# Reading an antibody interface on SR1 protein

An arginine on one strand of SR1 protein, the target here, is met by both chains of an antibody Fv. Around it lie a tyrosine, a stretch of hydrophobic side chains and several lysines. All structures and binding outcomes below come from computer prediction, not from measurement.

Target sequence: MLTIKCADCKTKIMKYKKIGRGKVLRCYRDRITRLYDYKVEGDELKCGNCGNVIGDIEKKQVDMNQHSFTYSGHKEKK

Starting Fv: VH: EVQLLESGPGLVKPSQTLSLTCTVSGGSVSDLRYLWSWIRQHPGKGLEWIGYILSSFLEIYNPSLKSRVAMSVDTSKNQFSLTLSSVTAADTAVYYCARVKALYEIFEIWGQGTLVTVSS VL: DIQMTQSPSSLSASVGDRVTIACRASQSIDDDLNWYQQKPGKAPKLLIYAADNLASGVPSRFSGSGSGTDFTLTISSVRPEDFATYFCQQYEGQPTTFGQGTKVDIK

The two are predicted to dock like this:
Amino acid sequence: MLTIKCADCKTKIMKYKKIGRGKVLRCYRDRITRLYDYKVEGDELKCGNCGNVIGDIEKKQVDMNQHSFTYSGHKEKK
Amino acid sequence: EVQLLESGPGLVKPSQTLSLTCTVSGGSVSDLRYLWSWIRQHPGKGLEWIGYILSSFLEIYNPSLKSRVAMSVDTSKNQFSLTLSSVTAADTAVYYCARVKALYEIFEIWGQGTLVTVSS
Amino acid sequence: DIQMTQSPSSLSASVGDRVTIACRASQSIDDDLNWYQQKPGKAPKLLIYAADNLASGVPSRFSGSGSGTDFTLTISSVRPEDFATYFCQQYEGQPTTFGQGTKVDIK
């Protein structure tokens, strides 16, 4: 379980169940387990505190902007 | 003024599916600033969170109920709904719908609640 | 799941009494705790959020304190309209969970 934070202001955005090792390129919608300080404008998921664009919302996933977020916690095994 | 109202059958037989609808007035169920939740209160006991939904984007359920629960949004009627399958007497409760602010997870605006009794 | 244990389960108080209600978490929840008031036949109403922040429109006789595992709701001088059941809610863990409540009755 990872906690995703805004890279600009360090505000918590969401918790995400990352399965497998590797970069967080996508956050699949069905693995998002909690929301915090978010904003959705059009197809963009943004930090609710500062407006930094965290990723683009697609049909089954959020395509993550790699420089816009940090994370902590543990990635889970298959 | 935003108001929420639960509707659905007050009596459900064991093994059937419980279906409830929350009608939102004075606001929009598609408002992405808010989560829309179902909560239940067992007789003489505390509250249990069932799940919440963010428009048609995201559905998050209590793990204890996840195998039996589904939620959905009907934007044309400005409603969101709950189904709970394979009910038993343990599912007898007052069911509330609520508008939730994700920051601090505040259950901000509640419906009046509807009693659902699961009985033969 | 994080279990929330409230104490006492019920208490009796006279108007003007100082009332203190405790809530204990089964693990640290930092300050991620809300308090609600529920009157018979009504839905809960928010009193306190993030352990010690008074919600808008809530009288100043209500206050919250604590962090980690031990939390307190205080009514400095109870009034007739305060006889109700009080619930804590943690939101650090998933799922969010509630205490079983503390009923405050007139003595």

Numbering runs sequentially along each chain, without an antibody numbering scheme. Binder residues are labelled heavy or light.

The arginine is target R34, which forms a salt bridge with heavy E105 and a hydrogen bond with the backbone of light Y91. Heavy L32, L54 and A102 gather around target Y38, while heavy F57 and L58 cover a largely hydrophobic patch beside target R29. Each variant is built on and compared with the template, the best design so far.

## The strand and loop from target R34 to Y38

The first variant combines heavy R33D, heavy L103K and light Y91G, and is predicted to bind more tightly. Heavy R33 only grazes target Y38, whereas aspartate pairs with target K39. In CDR-H3, lysine keeps the leucine's contact with target D37, adding a salt bridge to it and a main-chain hydrogen bond with target Y36. Light G91 gives up the ring's packing on target R34 but retains the backbone bond. Better charge matching is a plausible reason, though no swap is isolated. All three enter the template.

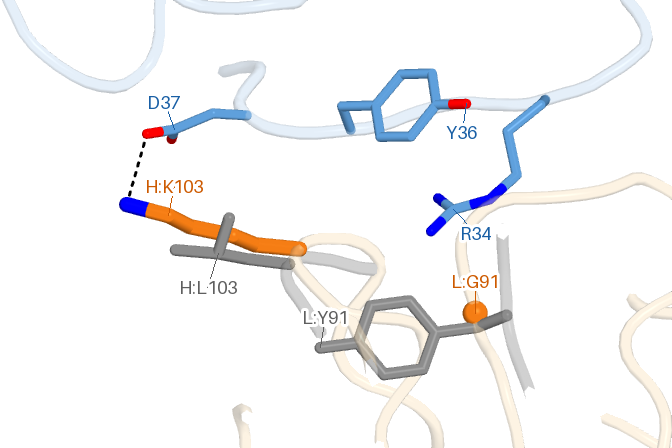
Heavy L103K and light Y91G near target R34, Y36 and D37, with old side chains gray, new ones orange and target residues blue. Only one of the repeated predictions is pictured each time, with dashes for its possible hydrogen bonds; the text goes by what most predictions agree on, which may be fewer bonds.

Heavy L35F, made alone, is expected to give a stronger binder. The CDR-H1 leucine hardly reaches target L35 and Y38, while phenylalanine rests against both. Heavy A102 loses touch with target L35, and heavy F57 gains target V40. The larger ring probably fills space the leucine leaves empty, and it is carried forward.

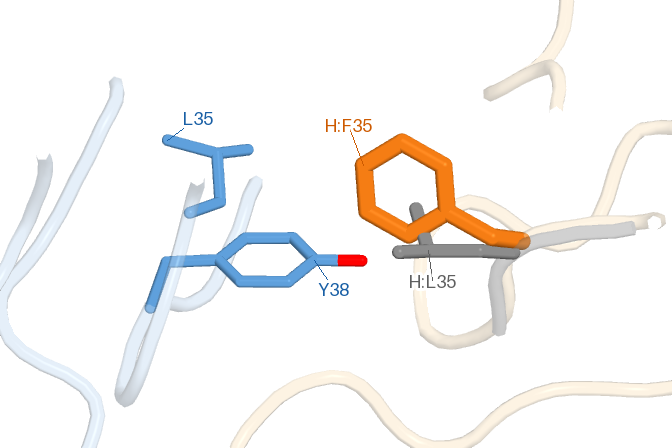
Heavy L35F beside target L35 and Y38.

## The heavy chain around target Y38 and V40

With heavy L32H, L54V and E105K, the next variant is predicted to bind far more weakly. It has no reliable modelled pose, so only the old contacts can guide us. The leucines lie against target V40 and Y38, where a more polar or shorter side chain may fit poorly. Lysine also puts a positive charge where glutamate pairs with target R34. The template stays.

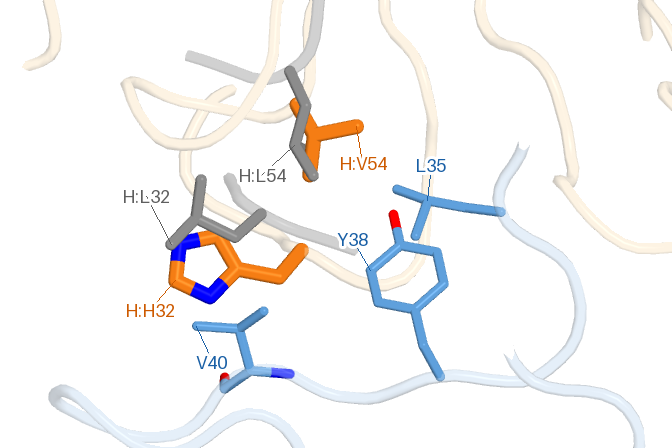
Heavy L32H and L54V with target L35, Y38 and V40.

Heavy L32V with heavy I60L is expected to be a much weaker binder and is dropped. Both swaps look conservative: valine keeps the backbone bond to target Y38 and the contact with target V40, and leucine still touches target T33. Elsewhere, heavy D33 loses target K39 and heavy L58 loses target R29. Altered branching may shift the loops, but the contacts do not readily explain so large a decline.

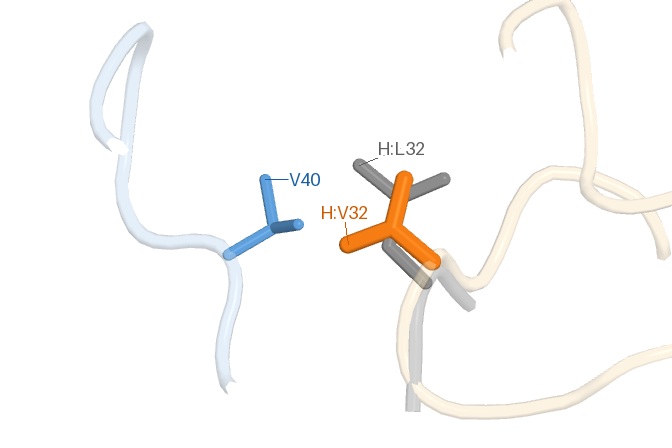
Heavy L32V next to target V40.

Pairing heavy L54F with heavy E105Q is predicted to be harmful. Phenylalanine meets target Y38 as leucine does, and glutamine stays against target R34 but cannot form the salt bridge. Heavy F57 also trades target V40 for target K59 and Q61. Lost charge pairing or displacement by the bulkier ring could be responsible, and neither swap is kept.

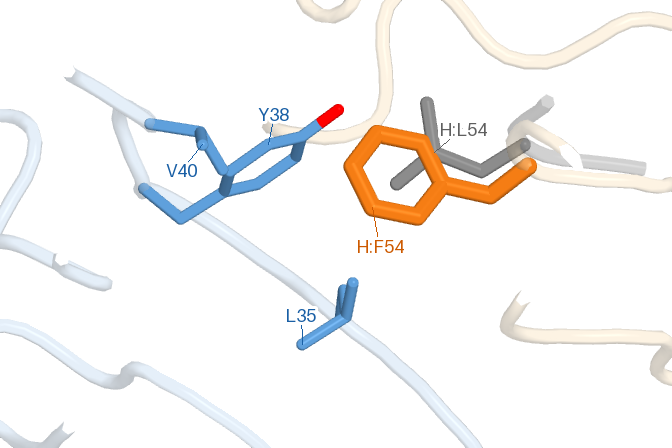
Heavy L54F among target L35, Y38 and V40.

## The light chain at target T33

Light A55Q and Q94H together are predicted to be helpful. Light position 55, in CDR-L2, has no stable target contact either way. In CDR-L3, histidine preserves the glutamine's hydrogen bond to the backbone of target T33 and also leans on that residue. Target R34 gains a salt bridge from light D32 and a backbone bond from heavy K103. The histidine is the likelier contributor, although it is not tested alone. Both swaps join the template.

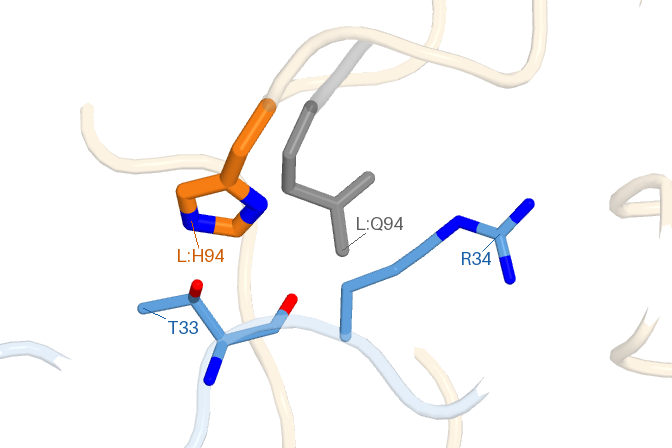
Light Q94H near target T33 and R34.

## The loops flanking the central strand

The variant carrying heavy D33H and I60L is expected to be a weaker binder. Histidine exchanges the salt bridge with target K39 for packing on target K39 and V40 and a hydrogen bond to the latter's backbone. Leucine again touches target T33. However, heavy F35 and L54 lose target Y38, and heavy F57 loses target V40, suggesting that the new contacts come at the cost of hydrophobic packing. The template is unchanged.

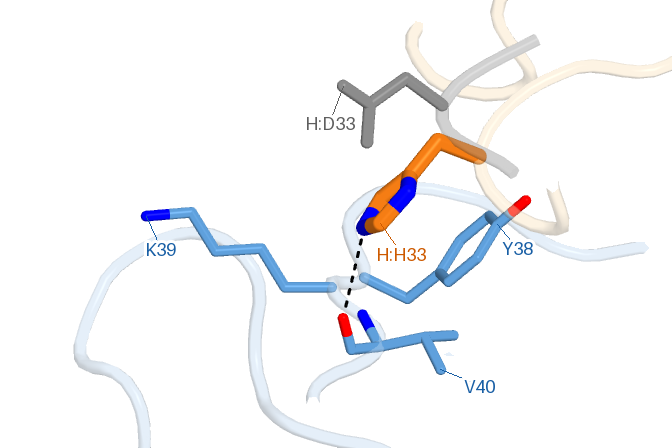
Heavy D33H alongside target Y38, K39 and V40.

Heavy L32K, D33S, Y34F and F57N yield a variant predicted to bind much more weakly, and it is set aside. No dependable pose emerges. In the template, heavy L32 covers target V40, heavy D33 pairs with target K39, and heavy Y34 only brushes target Y38. Heavy F57 spreads across target R29, V40, I57 and V62. Putting polar side chains in place of the leucine and phenylalanine plausibly undermines this hydrophobic surface.

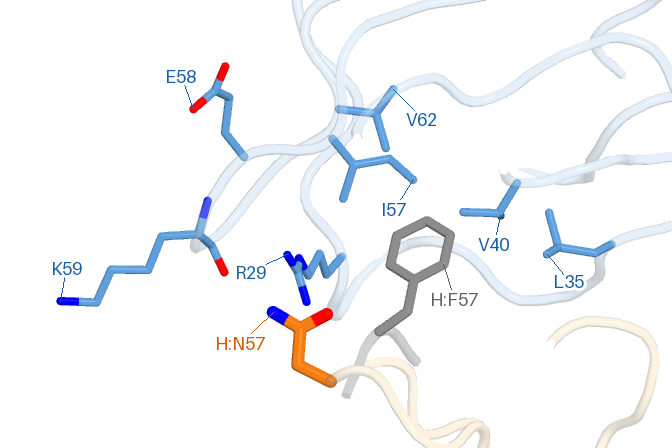
Heavy F57N, laid onto the template's pose, with target R29, L35, V40, I57, E58, K59 and V62.

Next come heavy S55G, K101I and I106K with light D30G, a combination expected to be a stronger binder. None of these heavy positions holds a steady target contact before or after, and light G30 loses the aspartate's faint touch on target K12. The backbone of heavy D33 gains a bond to target Y38, while that of light E92 loses one to target Y36. The contacts leave the gain unexplained, though loop shape may play a part. All four swaps pass into the template.

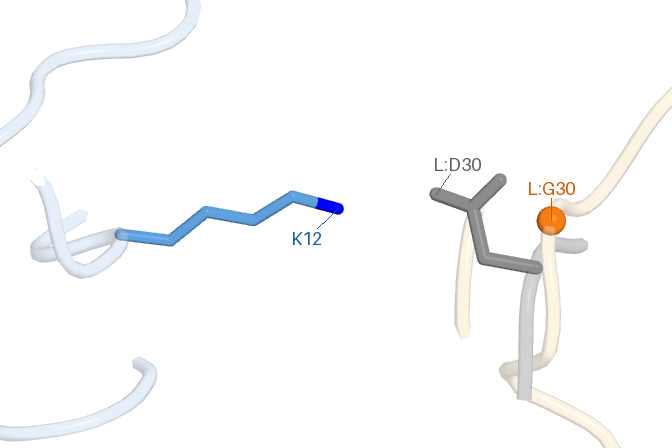
Light D30G near target K12.

Heavy D33F on its own is predicted to be harmless, ranking about level with the template, which keeps its aspartate. The backbone bond to target Y38 survives, and the salt bridge to target K39 disappears. That charge pair therefore seems dispensable in this setting, a reminder that a visible contact need not contribute much.

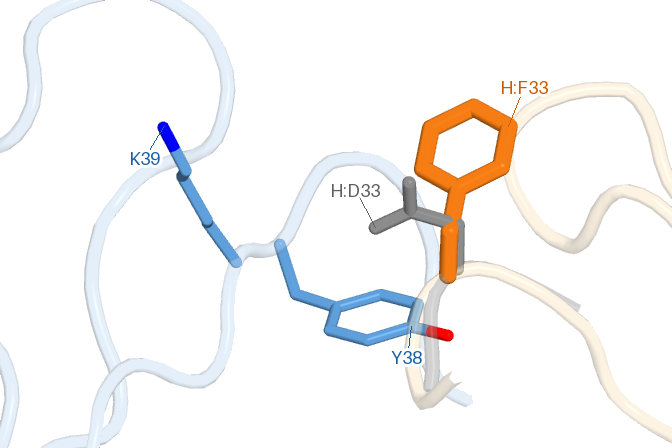
Heavy D33F beside target Y38 and K39.

A variant with heavy Y52W, heavy F57M and light G91P is expected to be a far weaker binder and is not retained. Tryptophan loses the tyrosine's marginal contact with target R34. Methionine keeps the backbone bond to target R29 and still reaches target V40 and I57, but no longer packs against target R29 or V62. Proline keeps its backbone bond to target R34 and adds packing there, yet heavy D33, S56 and A102 all lose backbone bonds. Thinner coverage of the patch, or loop strain from proline, could account for this.

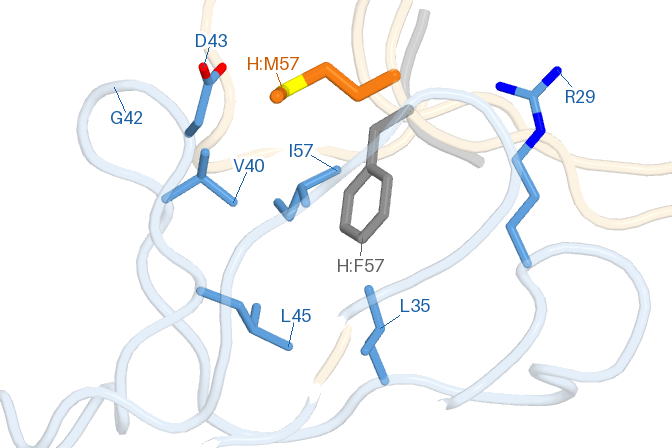
Heavy F57M with target R29, L35, V40, G42, D43, L45 and I57.

## The charged residues and their neighbours

Combining heavy D33Y, heavy L54V and light E92Q is predicted to be very harmful, so the template stands. Tyrosine loses the aspartate's bonds to target Y38 and K39, and the shorter valine scarcely reaches target Y38. Glutamine retains the backbone bond to target K15 but forfeits the salt bridges to target K12 and K15. Since phenylalanine is tolerated at heavy position 33, suspicion falls more on the other swaps, although tyrosine also loses a backbone bond that phenylalanine keeps.

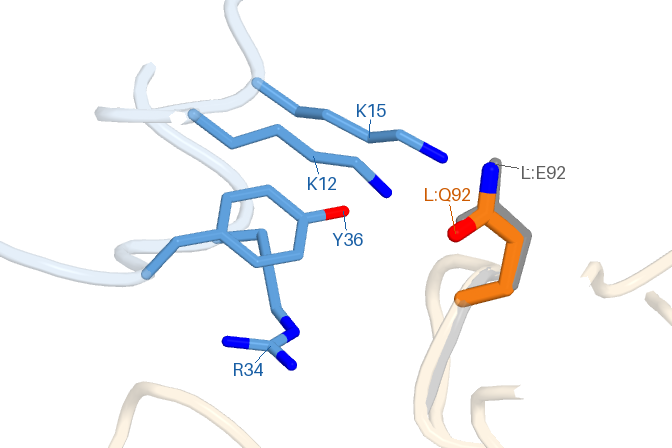
Light E92Q with target K12, K15, R34 and Y36.

Heavy I60V, heavy E105D and light D32E make a variant predicted to bind more weakly, and it too is dropped. Both acids keep their salt bridges, heavy D105 with target R34 and light E32 with target K12 and R34. Valine only skims target I32 and T33, where isoleucine sits firmly on T33, and nearby hydrogen bonds rearrange. With the charges preserved, side-chain reach is the likely issue.

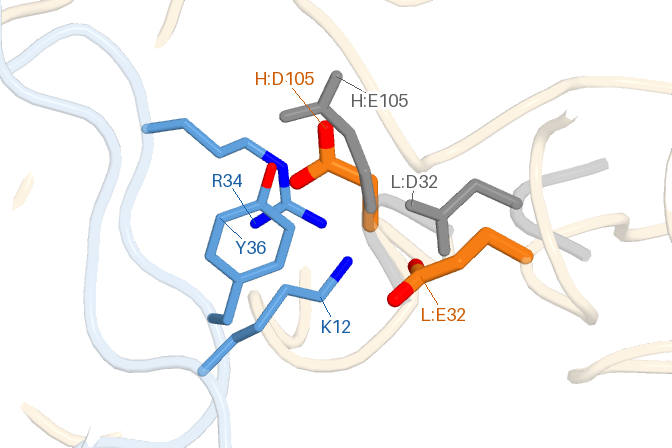
Light D32E and heavy E105D around target K12, R34 and Y36.

Heavy S56L, I60V and K103F, together with light D32H, are expected to produce a much weaker binder. The model finds no trustworthy pose, and the template remains. In it, heavy S56 bonds to target R29 through its backbone and heavy I60 rests on target T33. Heavy K103 pairs with target D37, and light D32 with target K12 and R34. Removing charge partners on both chains may be the main cost.

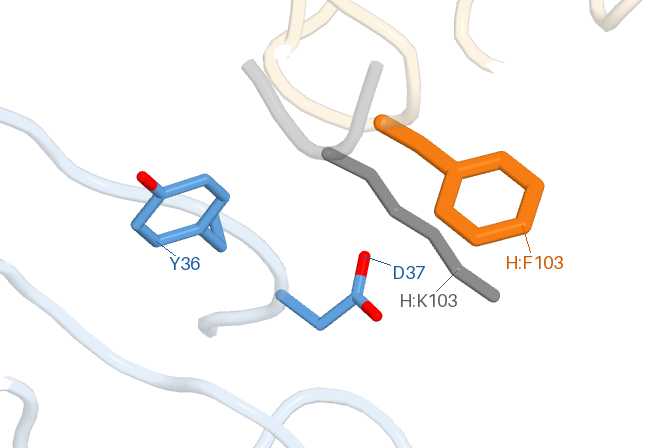
Heavy K103F near target Y36 and D37.

Heavy Y52D, F57E, A102M and K103M give a variant predicted to bind far more weakly, again without a credible pose. Aspartate replaces a ring at the edge of target R34, and glutamate brings charge to the patch formed by target V40, I57 and V62. Methionine may crowd target Y38 at heavy position 102, and cannot form a salt bridge with target D37 at heavy position 103. Any of these could contribute, and none is adopted.

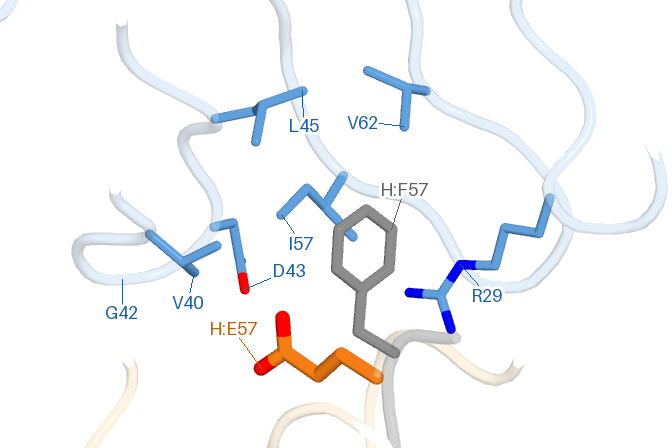
Heavy F57E with target R29, V40, G42, D43, L45, I57 and V62.

## What the target asks of a binder

The best design is the template completed by heavy S55G, K101I and I106K and light D30G. It also carries heavy R33D, L35F and L103K, and light A55Q, Y91G and Q94H. It is predicted to bind far more tightly than the starting Fv, with a confidently modelled interface.

Final Fv: VH: EVQLLESGPGLVKPSQTLSLTCTVSGGSVSDLDYFWSWIRQHPGKGLEWIGYILGSFLEIYNPSLKSRVAMSVDTSKNQFSLTLSSVTAADTAVYYCARVIAKYEKFEIWGQGTLVTVSS VL: DIQMTQSPSSLSASVGDRVTIACRASQSIGDDLNWYQQKPGKAPKLLIYAADNLQSGVPSRFSGSGSGTDFTLTISSVRPEDFATYFCQQGEGHPTTFGQGTKVDIK

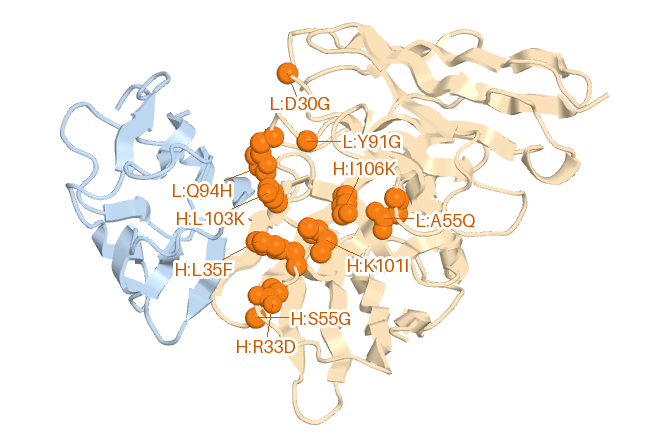
The whole final complex, with the target pale blue, the binder pale orange and side chains that differ from the start as orange spheres.

The predictions favor a hydrophobic heavy-chain surface with matched charges beside it. Heavy F35, against target L35 and Y38, has the clearest support because it is tested alone. Heavy L32 and L54 extend that surface over target V40 and Y38, heavy F57 lays an aromatic ring across target R29, V40, I57 and V62, and heavy L58 and I60 cover target I32 and T33.

Among the polar contacts, the predictions favor acids at heavy E105 and light D32 for target R34, light E92 for target K12 and K15, and lysine at heavy 103 for target D37. Light G91 and heavy A102 supply backbone bonds to target R34, and light H94 rests on target T33. Heavy position 33 accepts either aspartate or phenylalanine.

The predictions argue against polar side chains on the hydrophobic patch, against neutralizing or reversing the charges facing target K12, K15, R34 and D37, and against assuming that a similar side chain will fit. These warnings come from combined swaps, so they are less certain for any single position.